Mutating a minibinder against an Olsenella HPr domain-containing protein

The target is an HPr domain-containing protein from Olsenella, and the sequence used may be a single domain of it.

Target sequence: MHARRSSLSRRRGDARGLGFVRMGTHSLDPREDPMLEIPRDITDPLGLHVQLAVLLASEAQRWRSRVTLEHAGRVVDASQAMDLMMLGIRSGEHVVVRVEGPDEATASAALGRIVATF

Starting design: MQRRRSRRERRAERRRRLIERLRRAYEAFREWFDRFFRRPSRLPGRARRRLVRIFRRIERNIRREFERKMREIENAQ

Computed backbone of the complex, before any changes:
């Protein structure tokens, strides 16, 4: 078979940082579906304040799945309460919580119930 | 009339603002956390000890987060 991947760098030296898409042996991946997503427009009048940030982070820490929160193009690890608080998310703003991992289905259900109260 | 700031001065100002925001967020967490710990509890001793352990774990994790973020901001210079 053709294992020419490692020697095909035309620029040399750049091949070590492989930030390209890694799909198994499938020909093409027409979709790089994200993990499970929980979109939310924040309705709490104080935004994503301390209590909500601690609640979300504590729940995210219970699961083996990786949990992230995206706001305005920024992505943080949702298990880190300080990162959540530093985003300064206000009432009415949109976030997406994403869950990926071995227990993502049950984790996303539990996280979804919490995020629905935000 | 306003003086133009150099790129270096603008970066330093952004860094100071980030540090201040981080400190305020941590202070807000500490105030919230201390409020829960100071409240009288009617829970039985076993349940209270479990709750205290959970809250102490949360406090340790967030303190480590704060310290780590502070180092990251300082090291980005």
């Amino acid at each position: 078979m053709h294992a020419r991947r490692s020697s095909l760098s035309r620029r040399r030296g750049d091949a070590r940082g492989l930030g390209f898409v890694r799909m198994g042996t499938h020909s093409l991946d027409p979709r790089e579906d994200p993990m499970l997503e929980i979109p939310r427009d924040i309705t709490d009048p104080l935004g994503l304040h301390v209590q909500l940030a601690v609640l979300l982070a504590s729940e995210a820490q219970r699961w083996r799945s990786r949990v992230t929160l995206e706001h305005a193009g920024r992505v943080v690890d949702a298990s880190q309460a300080m990162d959540l608080m530093m985003l300064g998310i206000r009432s009415g703003e949109h976030v997406v919580v994403r869950v990926e991992g071995p227990d993502e289905a049950t984790a996303s259900a539990a996280l979804g119930r919490i995020v629905a109260t935000f | 009339m306003q003086r133009r700031r150099s790129r270096r001065e603008r970066r330093a100002e952004r860094r100071r603002r980030l540090i201040e925001r981080l400190r305020r967020a941590y202070e807000a967490f500490r105030e919230w956390f201390d409020r829960f710990f100071r409240r009288p509890s009617r829970l039985p001793g076993r349940a209270r000890r479990r709750l205290v352990r959970i809250f102490r774990r949360i406090e340790r994790n967030i303190r480590r987060e704060f310290e780590r973020k502070m180092r990251e901001i300082e090291n980005a210079q």

The starting design is a 77-residue minibinder that meets a mostly helical patch of the target with two helices. On its first helix, Trp32 lies against target Val50, Gln51 and Val54, and Phe29 against Val54 and Met85. Binder Leu22, Tyr26, Ile62, Glu65 and Phe66, drawn from both helices, gather around target Met82. Polar links run from binder Arg21, Glu65, Arg68 and Lys69 to the target's stretch from Gln80 to Met86. All structures and effects described here come from computation, and none is measured in an experiment.

1. Problem: What happens when E13Y and Y26M are made together in the binder's first helix? Solution: The mutant is a far poorer predicted binder. Glu13 has no lasting contact with the target, while Tyr26 rests against target Met82. The mutant cannot be placed reliably. Trading a rigid ring for a flexible chain may loosen the fit at Met82, but the two mutations are not separated.

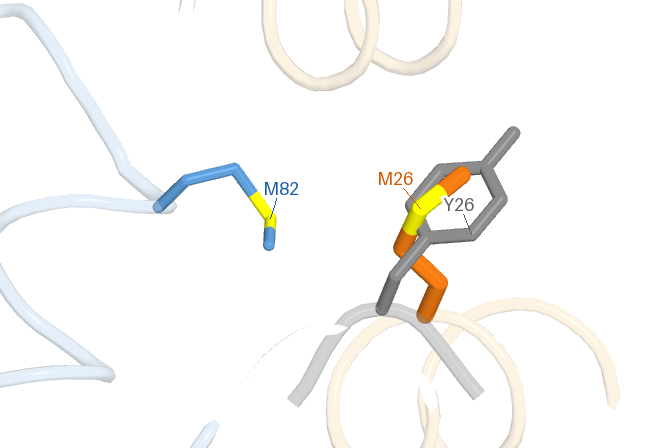
Y26M near target Met82, overlaid on the earlier pose, with the old side chain gray, the new one orange and target residues blue. These views use one predicted model apiece and draw its polar contacts as dashes; the text follows the consensus of the predictions, so the two can differ.

2. Problem: How does F66L, in the second helix, affect the design? Solution: The modelled interaction gets much weaker. Phe66 lies against target Met82, and with leucine no dependable pose emerges. Methionine sits well against aromatic rings, so being hydrophobic may not be enough here.

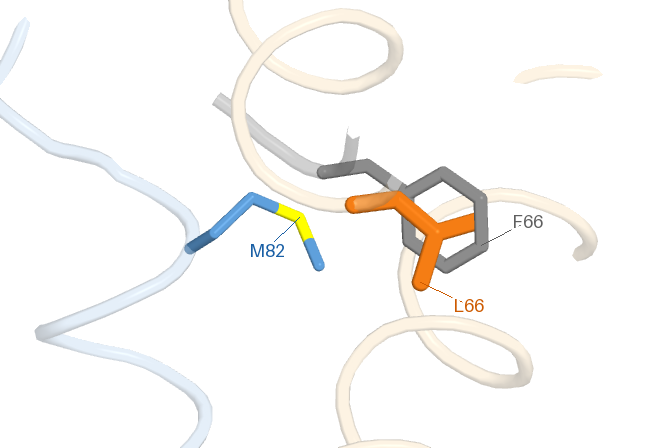
F66L near target Met82, overlaid on the earlier pose.

3. Problem: What comes of the neighbouring mutations E65S and F66Q? Solution: The pair is predicted to be very damaging. Glu65 lies along target Gln80 and Met82 and hydrogen-bonds to the backbone of Ala81 and Met82. Serine is probably too short to do this, and glutamine puts a polar group in place of the Phe66 ring. Either could account for the mutant's uncertain placement.

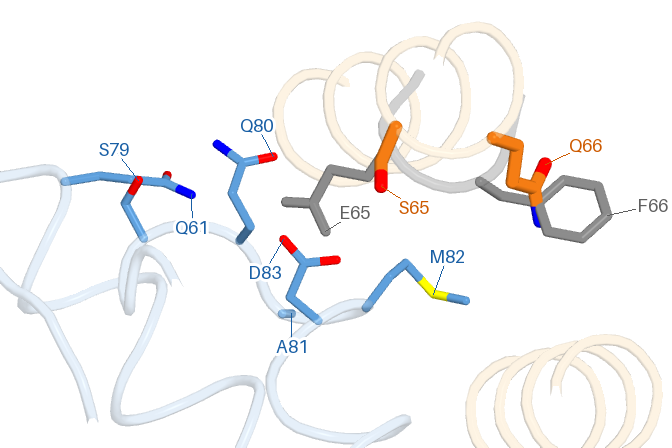
E65S and F66Q near target Gln80, Ala81 and Met82, overlaid on the earlier pose.

4. Problem: What does A25E do in the first helix? Solution: This mutant is predicted to bind far worse. Ala25 only grazes target Met82 and Met85, and the glutamate version finds no settled position. A longer, charged side chain probably has neither room nor a partner among these nonpolar residues.

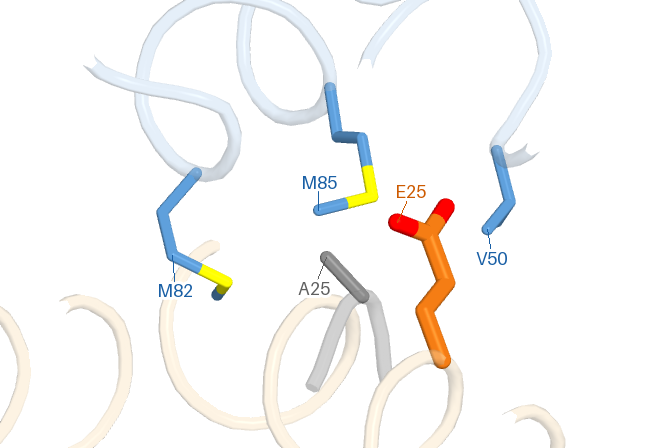
A25E near target Val50, Met82 and Met85, overlaid on the earlier pose.

5. Problem: How does the design respond to I62L in the second helix? Solution: The modelled interaction weakens sharply. Ile62 fits against target Ala81 and Met82, whereas the mutant has no trustworthy pose. Leucine is the same size but branches farther from the backbone, which suggests that shape matters here.

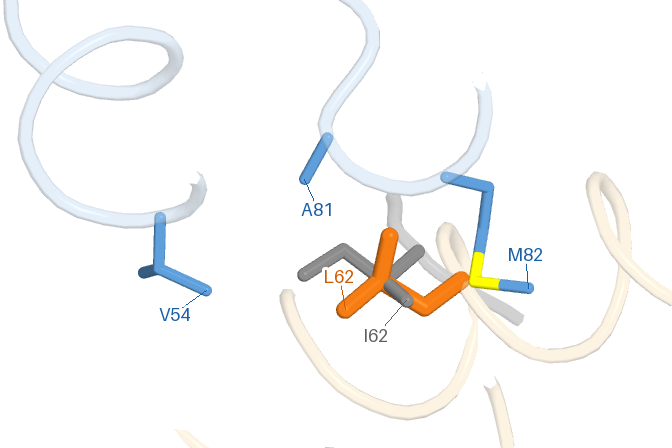
I62L near target Val54, Ala81 and Met82.

6. Problem: What is the effect of A28P together with K69A? Solution: The result is a much poorer predicted binder. Ala28 brushes target Val50, and Lys69 forms a salt bridge with target Asp83. Proline tends to disrupt a helix, and alanine cannot pair with a charge. The mutant's placement is unreliable, and neither mutation can be singled out.

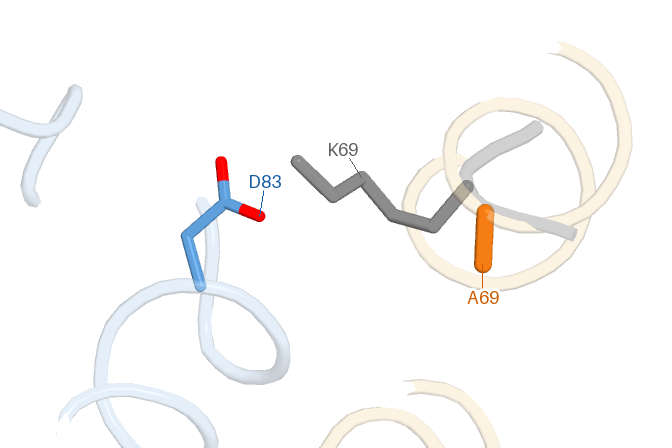
K69A near target Asp83, overlaid on the earlier pose.

7. Problem: What follows from R68N in the second helix? Solution: The mutant is predicted to bind better and becomes the best design so far. Arg68 hydrogen-bonds to target Gln80, while the shorter Asn68 keeps no regular contact with the target. That bond is evidently dispensable in the model, though the contacts do not explain the gain.

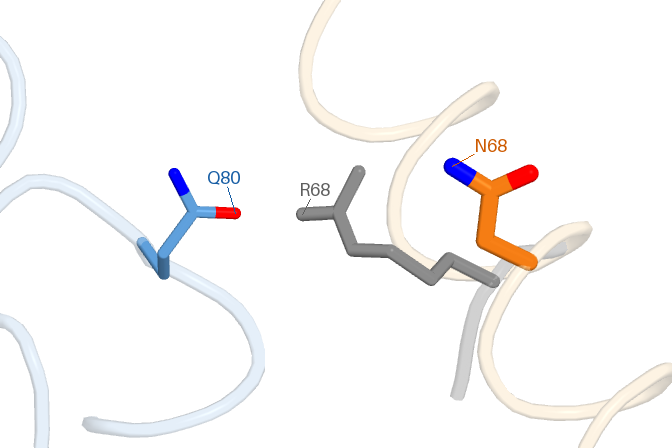
R68N near target Gln80.

8. Problem: With Asn68 in place, how do L22T and E65Y fare? Solution: Together they are predicted to be highly damaging. Leu22 touches target Met82 and Met86, and Glu65 bonds to the target backbone. No convincing pose is found for the mutant. A tyrosine ring may fit poorly where glutamate reaches in, but the contribution of Thr22 is unknown.

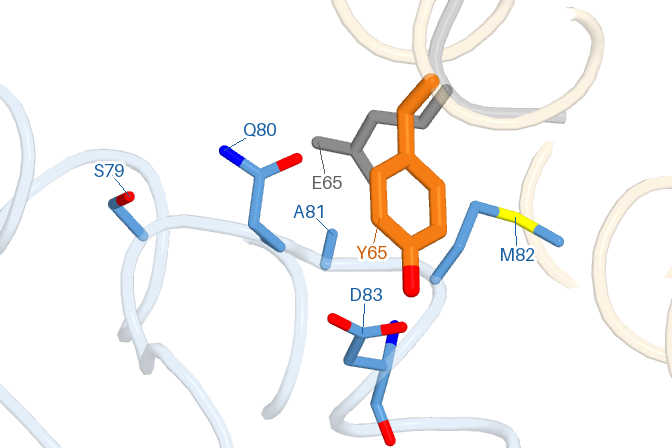
E65Y near target Gln80, Ala81 and Met82, overlaid on the earlier pose.

9. Problem: What happens with M1D, at the binder's N-terminus, plus E65Q? Solution: The modelled interaction gets stronger, and both mutations join R68N in the best design so far. Neither residue at position 1 engages the target. Gln65 keeps the glutamate's contacts with target Gln80 and Met82 and its hydrogen bonds to the backbone of Ala81 and Met82. A neutral amide may be easier to bury near target Asp83, but neither mutation is tested alone.

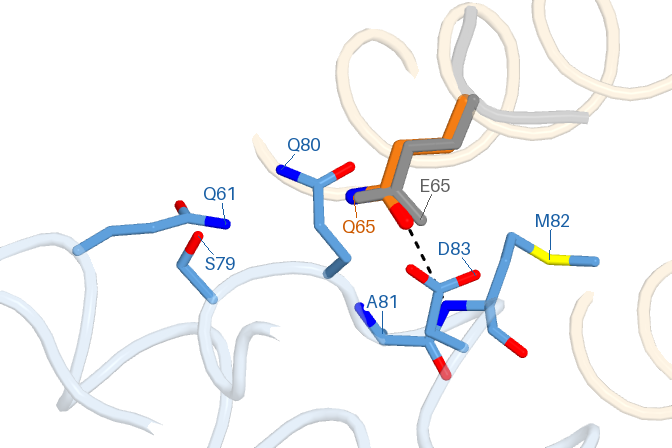
E65Q near target Gln80, Ala81, Met82 and Asp83.

10. Problem: What does R8K, early in the first helix, change? Solution: It is predicted to be tolerated, with about the same result, and is not carried forward. Neither arginine nor lysine makes a lasting contact with the target, and the positive charge is preserved.

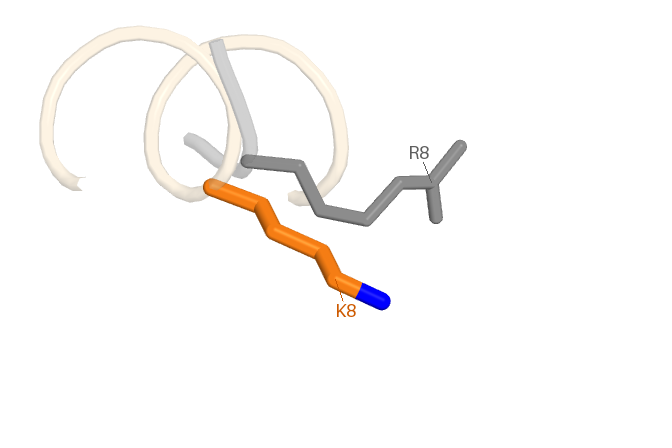
R8K, with the old binder overlaid on the new pose and no target residue near enough to draw.

11. Problem: How does L22W in the first helix work out? Solution: The mutant is predicted to bind much worse. Trp22 keeps the leucine's contacts with target Met82 and Met86 and also reaches Asp83. However, binder Gln65 no longer rests against Met82, and Lys69 loses its salt bridge with Asp83. The bulky ring seems to win its contact at its neighbours' expense.

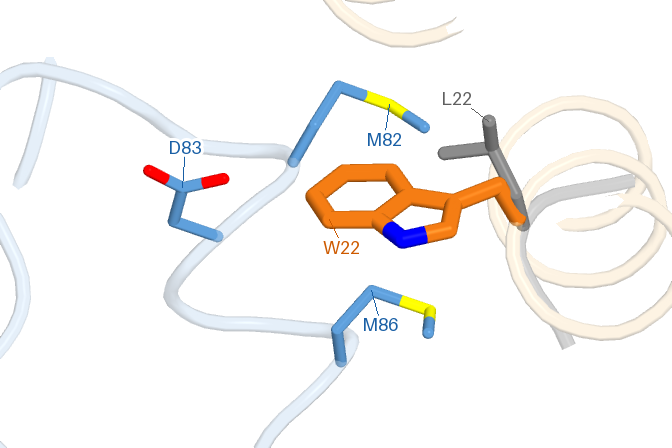
L22W near target Met82, Asp83 and Met86.

12. Problem: What is the result of W32V, farther along that helix? Solution: The modelled interaction becomes far weaker. Trp32 spans target Val50, Gln51 and Val54, whereas Val32 reaches Val50 and Gln51 but loses Val54. The broad ring probably covers nonpolar surface that a small side chain leaves open.

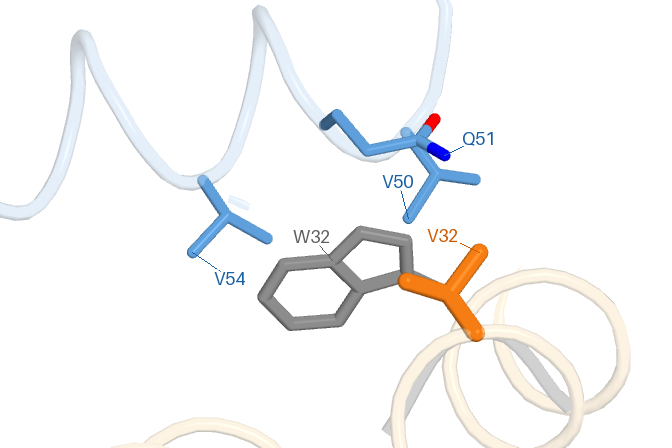
W32V near target Val50, Gln51 and Val54.

13. Problem: What does R57P do in the second helix? Solution: Predicted binding is essentially unchanged, and the best design so far keeps Arg57. Neither residue is in regular contact with the target. Proline usually strains a helix, yet no clear cost appears here.

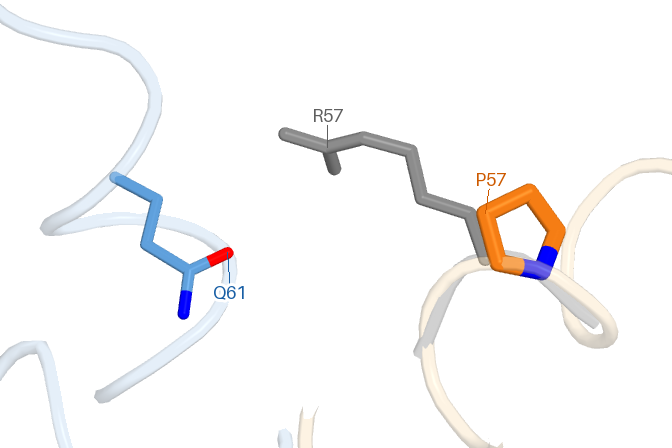
R57P near target Gln61.

14. Problem: How do Y26P and Q65H fare together? Solution: They give a far poorer predicted binder. Tyr26 and Gln65 both lie against target Met82, and the mutant cannot be positioned with any certainty. Proline removes the aromatic ring and may bend the helix, while histidine may miss the glutamine's bonds to the target backbone. Their effects cannot be told apart.

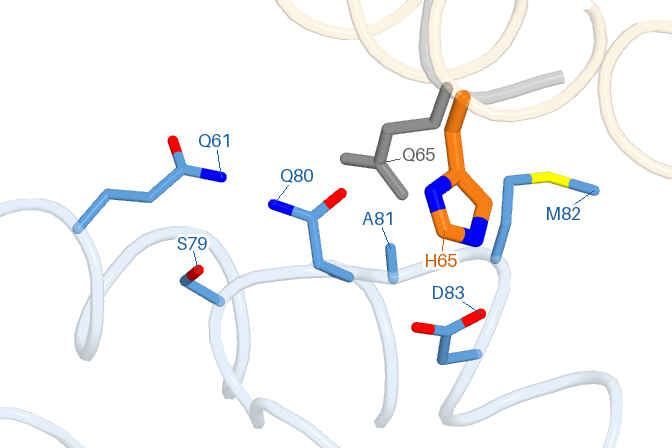
Q65H near target Gln80, Ala81 and Met82, overlaid on the earlier pose.

15. Problem: What happens with Q65R alone? Solution: It is predicted to be severely damaging. The mutant has no reliable pose. Gln65 can accept hydrogen bonds from the backbone of target Ala81 and Met82, as glutamate can, but arginine's longer side chain is a donor. An acceptor with the right reach is probably needed.

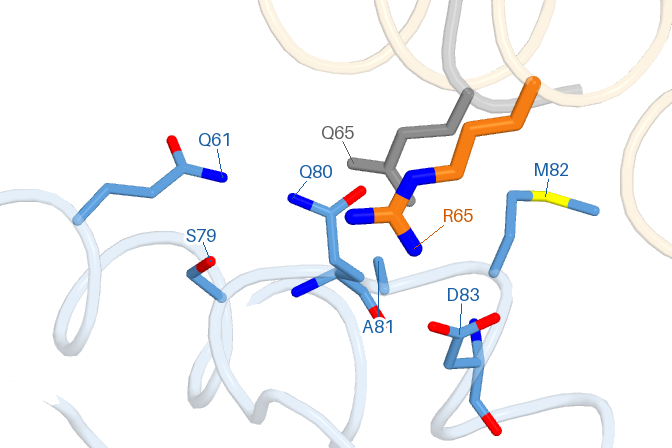
Q65R near target Gln80, Ala81 and Met82, overlaid on the earlier pose.

16. Problem: What comes of combining A28V and Q65T? Solution: This mutant is predicted to bind far worse. Its position on the target is uncertain. Valine adds bulk where Ala28 just reaches target Val50, and threonine is probably too short to replace the bonds from Gln65 to the target backbone. Either mutation, or both, may be responsible.

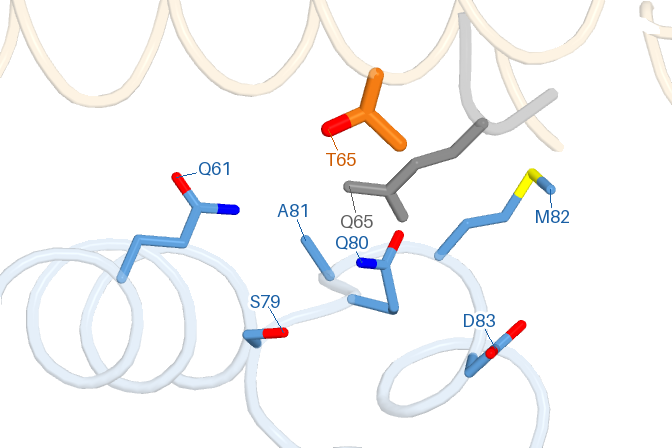
Q65T near target Gln80, Ala81 and Met82.

17. Problem: How does I62L behave now that the binder carries Asp1, Gln65 and Asn68? Solution: The modelled interaction again gets much weaker. This time Leu62 is seen against target Ala81 and Met82, like the isoleucine, but a hydrogen bond from binder Asn61 to target Gln61 disappears. The different branching may shift the helix enough to disturb its fit.

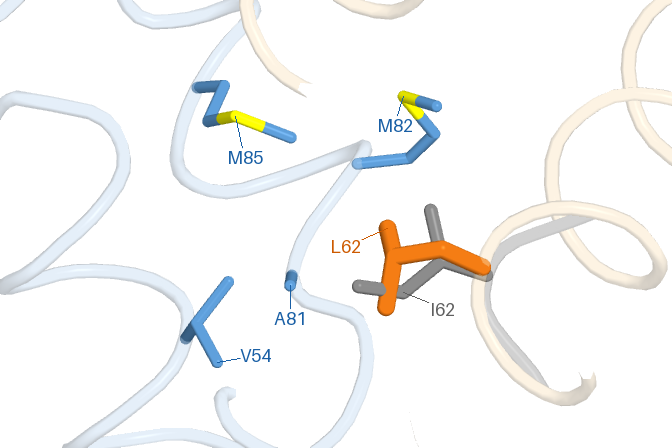
I62L near target Val54, Ala81, Met82 and Met85.

18. Problem: What is the effect of L22A in the first helix? Solution: It is predicted to be advantageous, and the mutant becomes the best design so far. Ala22 gives up the leucine's contact with target Met82 but still touches Met86, and binder Lys69 now reaches Met86 too. Together with the tryptophan result, this suggests that less bulk here lets neighbouring side chains settle onto the target.

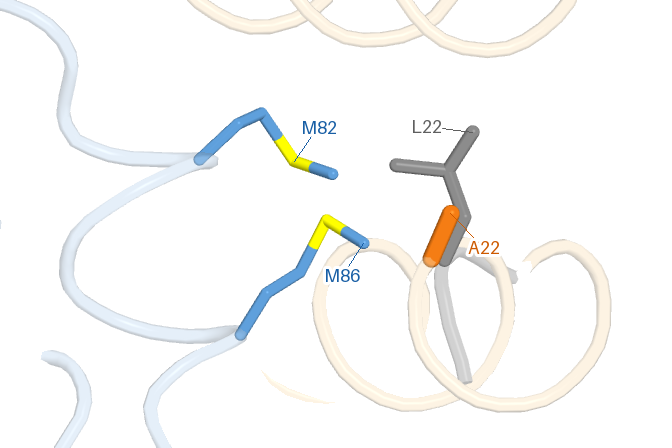
L22A near target Met82 and Met86.

The best design overall carries M1D, L22A, E65Q and R68N. It is a far better predicted binder than the starting design, and its interface is modelled with confidence.

Final design: DQRRRSRRERRAERRRRLIERARRAYEAFREWFDRFFRRPSRLPGRARRRLVRIFRRIERNIRRQFENKMREIENAQ

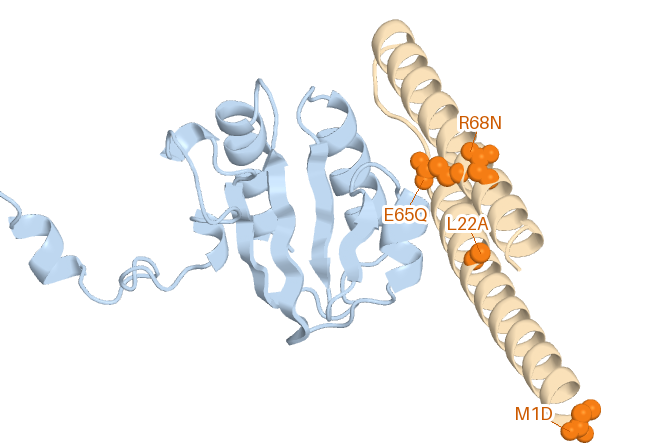
The final complex, with the target pale blue, the binder pale orange and the side chains that differ from the start as orange spheres.

The predictions favor a binder that surrounds target Met82 with closely fitting side chains and covers the nonpolar surface at Val50, Val54 and Met85. On the binder, that means an aromatic ring at position 66, isoleucine rather than leucine at 62, and a broad tryptophan at 32. Tyr26 and Phe29 also line this surface, though neither is tested alone.

For the polar contacts, the predictions favor a hydrogen-bond acceptor of glutamine's length at binder position 65, facing the backbone of target Ala81 and Met82. The final model also keeps binder Lys69 paired with target Asp83 and binder Arg21 bonded to the backbone of Met86, while position 68 needs no bond to Gln80.

Alanine is favored at binder positions 22 and 25, beside the target's methionines. The changes to avoid, by these predictions, are extra bulk at 22, a long charged side chain at 25, arginine at 65, and smaller or differently branched replacements at 32, 62 and 66.